A leucine on a helix of the target, a DUF1318 domain-containing protein from Gammaproteobacteria, sits where the first and third helices of a 66-residue minibinder come together. Alanines, tyrosines and arginines fill out much of the site around it.

Target sequence: MKHNTGIKFFTRAFAITFLLLASLATAQTLDQAKADGLIGEKRDGYIGLVQPDASQALTELVNEVNRQRRERYQQIARDNDISVNAVAQLAYARAVEATRSGHFVQDADGRWVRKP

Starting binder: MTEEERSDRLLREIQRFVDAIFGGPPGSSSERAMVEAYERMFAARELTPDEREVLEVFRRAVRAEQ

Predicted starting complex, target first:
């Protein structure tokens, strides 16, 4: 019993550490994708793929992030009696301002340009 | 509450959400800076009705800041 208790505690500590490292790796993956010029702020207020031939993993990540953004935009739109598209456009304006120099944003014509 | 004040509160709510997404310190929060960024991206073409509506929200919010 004492041996099993030690093993279970060590296993739990390892699992907790792994979960924390996985969360940090996910955040760094999204930030790295921006830094690598793979994703950027799309003109419709969502994250877009800069290159059309992106990996399936990156495409799925972008889709998940955009689903969460859409849910928040829908809530704001209902609370303020305006369209979801208007909310997304307002968010685009802030996101462009917040985007770091050298990262991509999409202009009104659909061109990806690097922030100065 | 005026339309200008409502627009300002809306922009502040959106700004807080976007700043949380970016994970950094809160931005400048100047609504004028947000308008300028939006206009720079759209300067080269005629605005759609939706884009004009967005600019009117911005302009009302900027008036409320004054």
């Amino acid at each position: 019993m004492k041996h099993n208790t030690g093993i279970k505690f060590f296993t739990r500590a390892f699992a907790i550490t792994f979960l924390l490292l996985a969360s940090l790796a996910t955040a760094q993956t999204l930030d790295q994708a921006k830094a690598d010029g793979l994703i950027g702020e799309k003109r419709d207020g969502y994250i877009g793929l800069v290159q059309p031939d992106a990996s399936q993993a990156l495409t799925e990540l972008v889709n998940e992030v955009n689903r969460q953004r859409r849910e928040r935009y829908q809530q704001i739109a209902r609370d303020n009696d305006i369209s979801v598209n208007a909310v997304a456009q307002l968010a685009y304006a802030r996101a462009v301002e917040a985007t770091r120099s050298g990262h991509f944003v999409q202009d009104a014509d659909g061109r990806w340009v690097r922030k100065p | 509450m005026t339309e200008e004040e409502r627009s300002d509160r809306l922009l502040r709510e959106i700004q807080r959400f976007v700043d949380a997404i970016f994970g950094g310190p809160p931005g400048s929060s100047s609504e004028r800076a947000m308008v300028e960024a939006y206009e720079r991206m759209f300067a080269a073409r005629e605005l759609t009705p939706d884009e004009r509506e967005v600019l009117e929200v911005f302009r009302r919010a900027v008036r409320a800041e004054q």

That leucine is target Leu90. All structures here are computed, so every effect on binding is a prediction and none is a measurement. Each design makes one substitution in the parent sequence, meaning the best binder so far.

## Design 1: L11M

Binder Leu11, in helix 1, rests against target Leu90. With L11M under evaluation, the result is a far looser predicted binder than the parent sequence. The model cannot place this variant reliably, so there are no new contacts to read. Branched leucine may fit here in a way that flexible methionine does not.

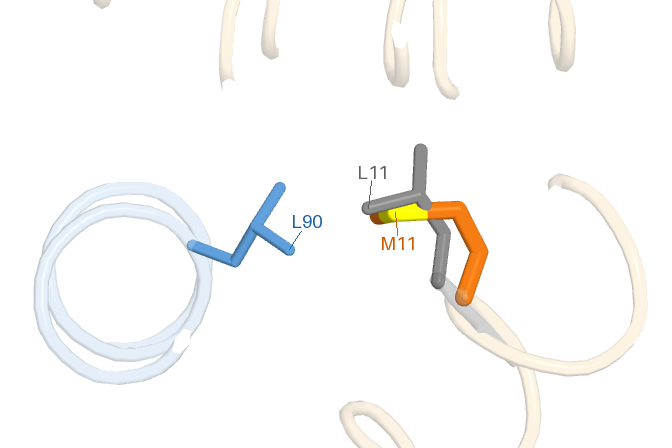
L11M beside target Leu90, with the old side chain in gray, the new one in orange and the target in blue. Here and below, any dashes link polar atoms that lie close in one sampled model; the description keeps to bonds found in a majority of the models.

## Design 2: V54A

In helix 3, binder Val54 touches target Ala86, Gln89 and Leu90. Here is what V54A does: it raises predicted affinity sharply. Ala54 keeps only Leu90, while binder Arg45 gains a hydrogen bond to the backbone of target Ala108 and binder Glu51 reaches target Gln89. Binder Tyr38 and Met41 give up some packing. The smaller side chain probably lets the helices settle more comfortably against the target. V54A is carried forward.

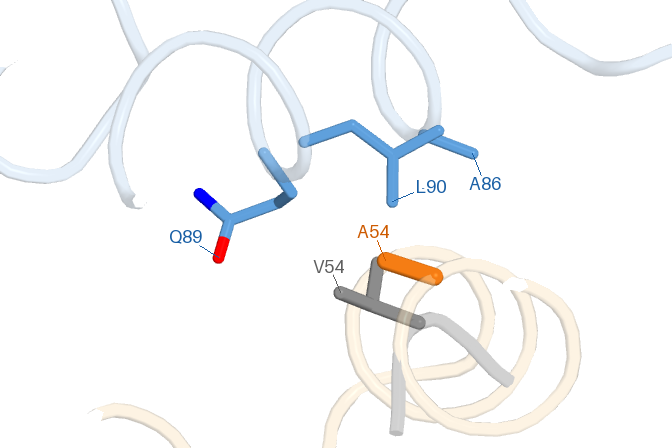
V54A with target Ala86, Gln89 and Leu90.

## Design 3: F22Y

Binder Phe22, at the end of helix 1, lies against target Glu41, Ala95, Ala98 and Thr99. Variant F22Y, modeled against the target, shows essentially no change in affinity. Tyrosine adds a hydrogen bond to Glu41 and loses Thr99. The new bond may only repay the cost of taking the polar groups out of water. Phe22 stays.

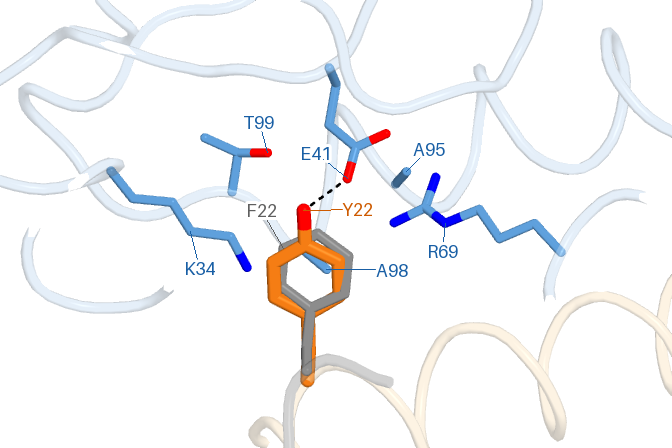
F22Y among target Glu41, Ala95, Ala98 and Thr99.

## Design 4: L10R

Binder Leu10 is in helix 1, contacting target Asn80, Ile82 and Leu90. On a quick pass, L10R seems to hurt predicted binding badly. No dependable bound arrangement emerges, plausibly because a long, charged side chain suits this largely nonpolar patch poorly.

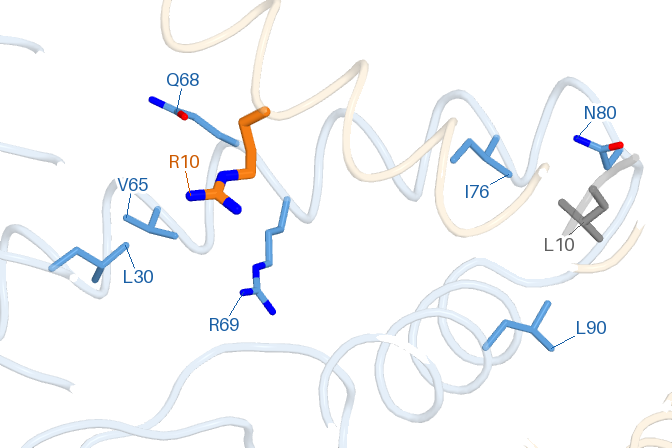
L10R laid onto the parent's pose, with target residues including Ile76, Asn80 and Leu90.

## Design 5: E53Q

From helix 3, binder Glu53 touches target Ile82 and Ala86 and hydrogen-bonds to both the backbone and side chain of target Ser83. The E53Q form is predicted to grip the target about as tightly as the parent sequence. Glutamine keeps everything except the backbone bond, which suggests the charge is dispensable. The substitution is not adopted.

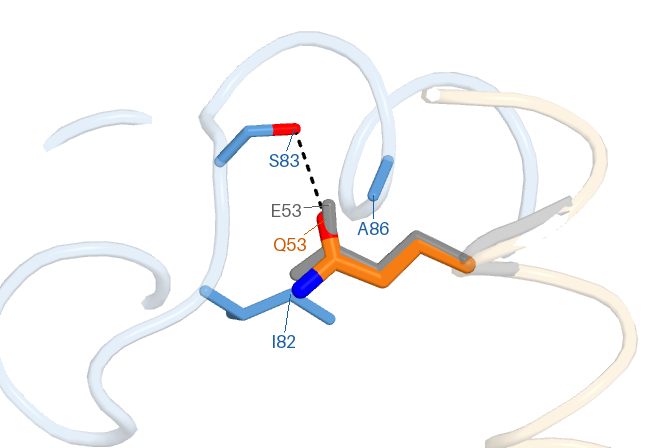
E53Q next to target Ile82, Ser83 and Ala86.

## Design 6: E13Y

Binder Glu13, in helix 1, forms a salt bridge with target Arg72 and leans on target Ile76. Due to E13Y, the modeled interaction is severely undermined, and the binder's placement becomes uncertain. Loss of the charge pair is a likely cause, though the bulk of the ring could also matter.

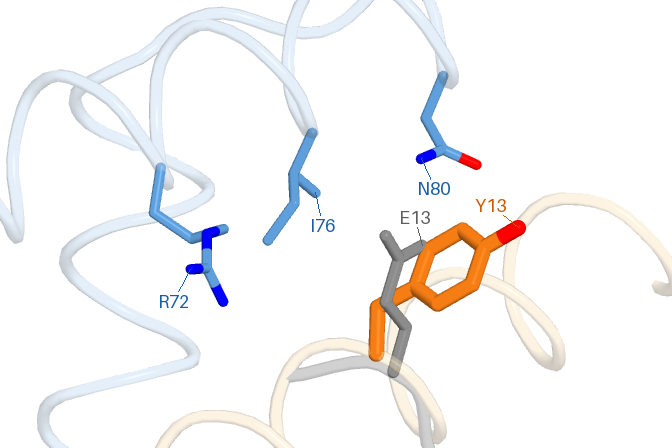
E13Y with target Arg72, Ile76 and Asn80.

## Design 7: V18A

Binder Val18 points from helix 1 toward target Ala91, Arg94 and Ala95. Evaluating V18A gives a much looser computed binder than the parent sequence. Alanine only grazes Arg94, binder Phe17 and Ile21 lose target Arg69, and binder Ile14 loses target Val87. Valine appears to fill the space over the target's small alanines and so help seat the whole helix.

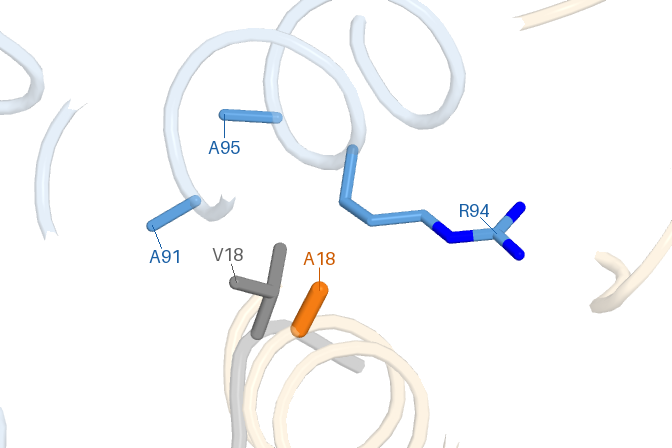
V18A facing target Ala91, Arg94 and Ala95.

## Design 8: I14L

A turn earlier in helix 1, binder Ile14 meets target Ile76, Val87, Leu90 and Ala91. What I14L does is lower predicted affinity by a wide margin. Leucine trades Ala91 for target Tyr73 and keeps the rest. The two side chains are isomers, so the penalty probably comes from shape, with the branch moved farther from the backbone.

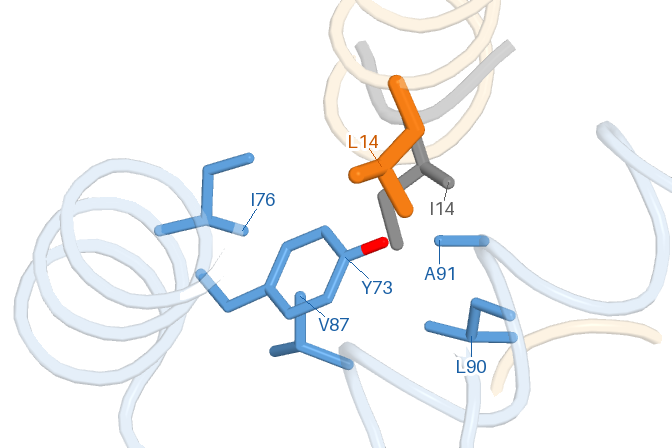
I14L among target Tyr73, Ile76, Val87, Leu90 and Ala91.

## Design 9: F17A

The ring of binder Phe17, in helix 1, lies against target Arg69, Arg72 and Tyr73. Variant F17A shows a large loss in computed affinity. Alanine reaches only Arg72, and among other shifts binder Arg45 loses its bond to target Ala108. The ring likely supplies a broad surface for the arginine stems and tyrosine that a methyl group cannot replace.

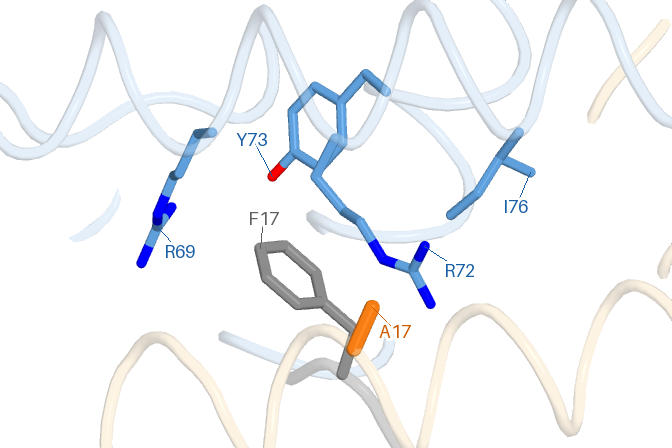
F17A with target Arg69, Arg72, Tyr73 and Ile76.

## Design 10: V18N

This substitution returns to binder Val18 and its contacts with target Ala91, Arg94 and Ala95. At a glance, V18N seems to do heavy damage to predicted binding. The model finds no trustworthy placement. Asparagine is close to valine in size but polar, so together with V18A this suggests the position needs both bulk and a nonpolar surface.

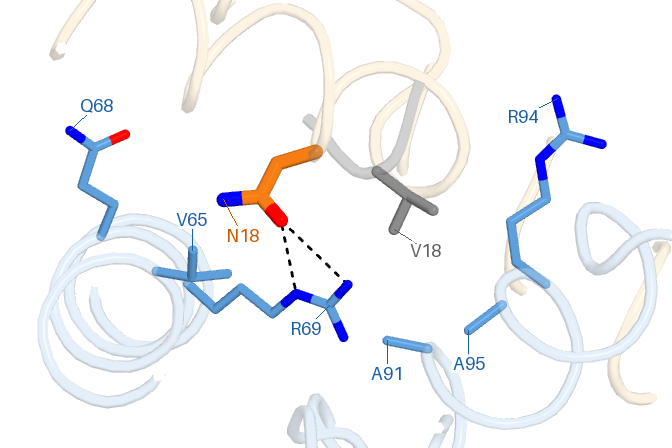
V18N with target residues including Ala91, Arg94 and Ala95.

## Design 11: F22W

Binder Phe22 covers target Glu41, Ala95, Ala98 and Thr99. The F22W form is expected to grip the target less tightly. Tryptophan touches target Lys34, Glu41 and Ile47, hydrogen-bonding to Glu41 and, through its backbone, to Lys34. Binder Ile21 loses target Arg69. The larger ring leaves the Ala95 and Ala98 patch that phenylalanine and tyrosine both occupy, and the new bonds apparently do not compensate.

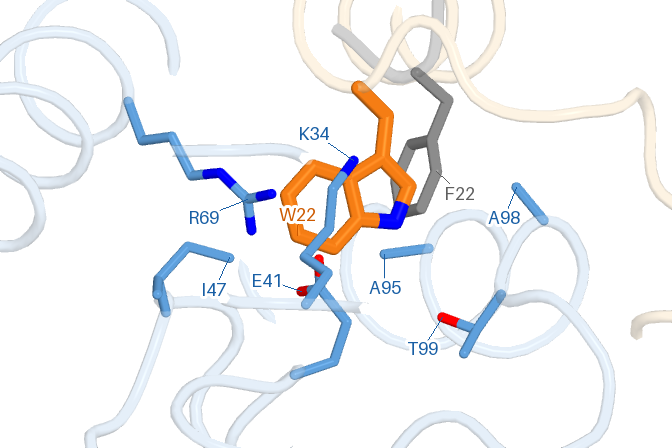
F22W with target residues including Lys34, Glu41, Ile47, Ala95 and Ala98.

## Design 12: G24L

Binder Gly24, in the loop after helix 1, has no lasting contact with the target. Due to G24L, the predicted interaction is reinforced. Leucine reaches target Ala98, while binder Ser29 and Tyr38 gain packing against target Arg94 and Gln89, respectively. It may extend the nonpolar surface, restrain a flexible loop, or both. G24L joins V54A in the parent sequence.

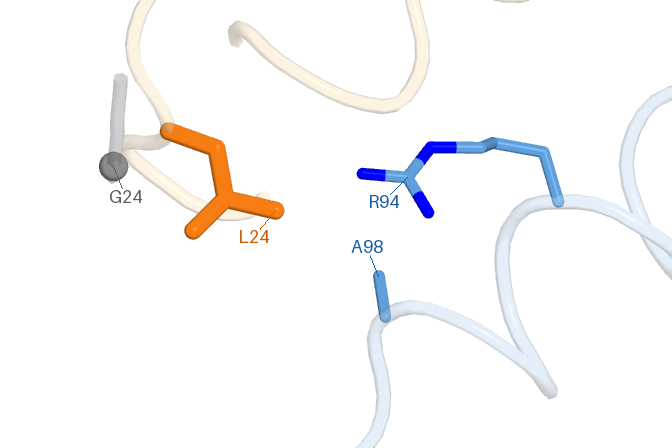
G24L near target Arg94 and Ala98.

## Design 13: F58M

Binder Phe58, in helix 3, sits on target Leu90 and Ala93. On evaluation, F58M yields a tighter predicted binder than the parent sequence. Methionine keeps both partners, and binder Met34, Ala37 and Ala54 now reach target Ala93, Glu97 and Gln89, respectively. Binder Ile14 loses target Val87, and binder Glu53 loses a bond to target Ser83. A slimmer side chain may let helices 2 and 3 approach more closely. F58M is carried forward.

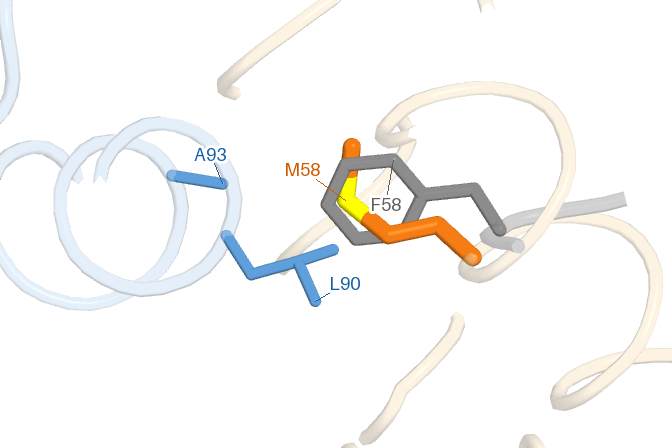
F58M against target Leu90 and Ala93.

## Design 14: I14V

Binder Ile14 now touches target Ile76, Leu90 and Ala91. Here is the effect of I14V: it leaves computed affinity about the same. Valine keeps those partners, and binder Ile21 picks up target Arg69. Unlike leucine, valine shares isoleucine's branch at the beta carbon, which may be why it is tolerated. Ile14 stays.

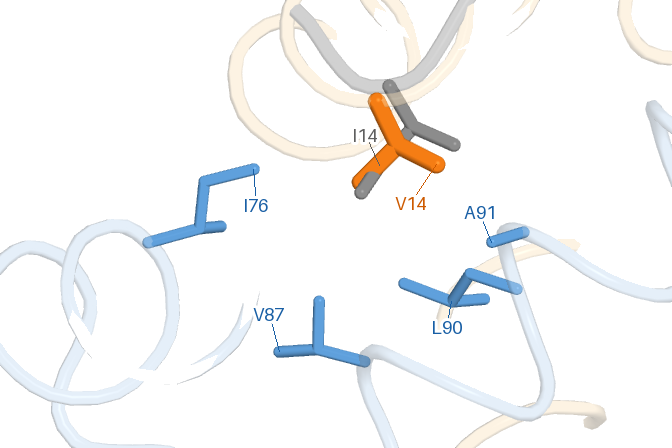
I14V with target Ile76, Val87, Leu90 and Ala91.

## Design 15: A54K

Binder Ala54, in helix 3, is tucked against target Gln89 and Leu90. Variant A54K, modeled against the target, shows a steep loss in affinity. Lysine retains only Gln89. Helix 1 gains contacts, but hydrogen bonds vanish from binder Tyr38 to target Gln89 and from binder Asp50 to target Ser83 and Asn85. With valine also ranking below alanine, crowding is the likely explanation.

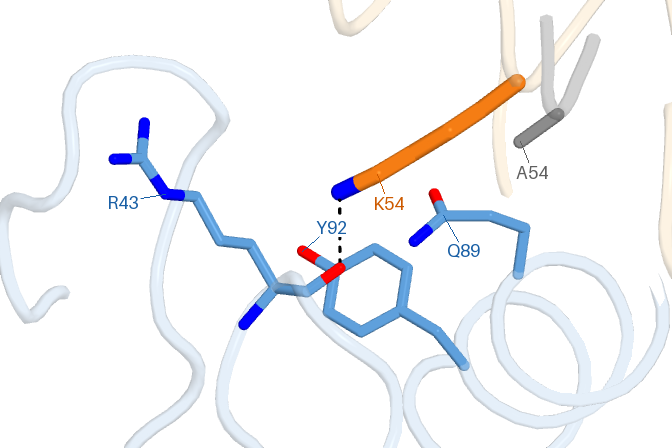
A54K with target Arg43, Gln89 and Tyr92, the old binder laid onto the new pose.

## Design 16: I21E

Late in helix 1, binder Ile21 only brushes target Arg69. On a quick pass, I21E seems neutral for predicted binding. Glutamate forms a salt bridge with Arg69 but also sits near the like charge of target Glu41, and binder Ile14 and Phe22 shed some packing. These effects may cancel. The parent sequence is unchanged.

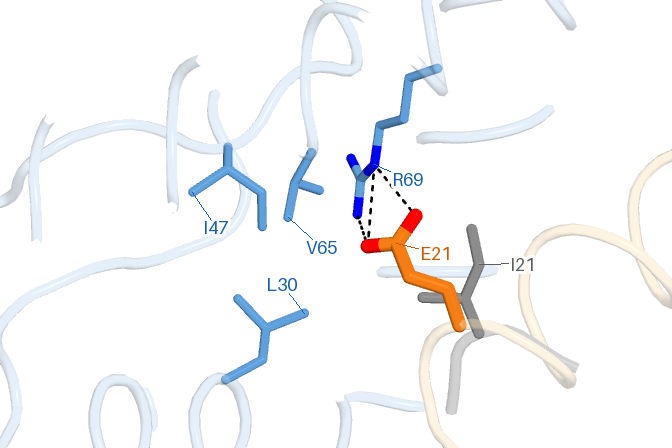
I21E with target Leu30, Ile47, Val65 and Arg69.

## Design 17: E31A

Binder Glu31, in helix 2, makes no consistent contact with the target. The E31A form holds on about as tightly in the model. Alanine also stays clear of the target, which probably explains the result, although binder Glu13 and Asp50 gain contacts elsewhere. Glu31 is retained.

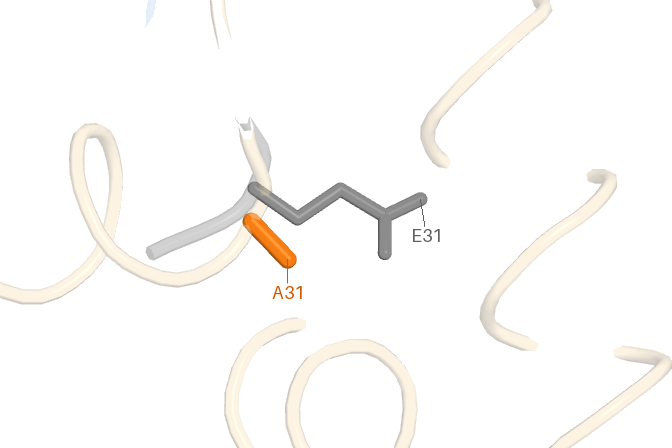
E31A, with no target residue close enough to draw.

## The best design and what the target favors

The best design is G24L+V54A+F58M, with a confidently modeled interface and far better predicted binding than the starting binder.

Final sequence: MTEEERSDRLLREIQRFVDAIFGLPPGSSSERAMVEAYERMFAARELTPDEREALEVMRRAVRAEQ

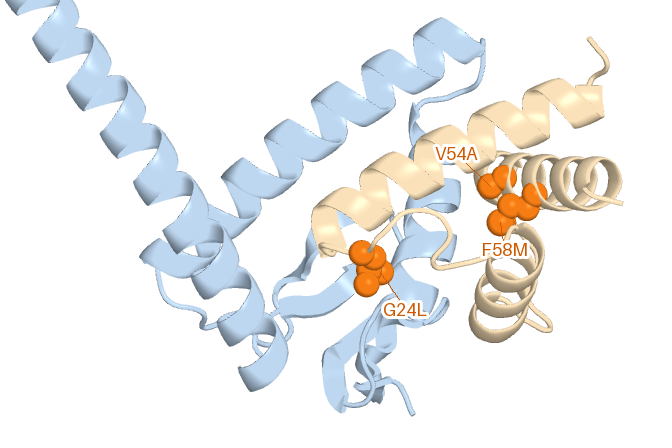
The final complex, with the target in pale blue, the binder in pale orange and the side chains of G24L+V54A+F58M as orange spheres.

The predictions favor a nonpolar face on binder helix 1: leucines at 10 and 11 against target Leu90, a beta-branched residue at 14, phenylalanine at 17, valine at 18, and phenylalanine or tyrosine at 22. Alongside it, binder Glu13 and Asp19 pair with target Arg72 and Arg94, though Asp19 is untested.

On binder helix 3, they favor a small residue at 54 and methionine over phenylalanine at 58. Leucine is preferred to glycine at loop position 24, although its contact with target Ala98 does not persist in the final model. Binder Tyr38, Met41, Phe42 and Arg45 cover the region around target Tyr92 and Ala108, but no substitution probes them. Binder positions 21, 31 and 53 tolerate the changes tried.

The predictions argue against charged or polar side chains at binder positions 10 and 18, trimming 17 or 18 to alanine, replacing the acid at 13 with tyrosine, and oversized residues at 22 or 54. Even methionine at 11 and leucine at 14 are strongly disfavored, so on this target a nonpolar side chain appears to need the matching shape as well.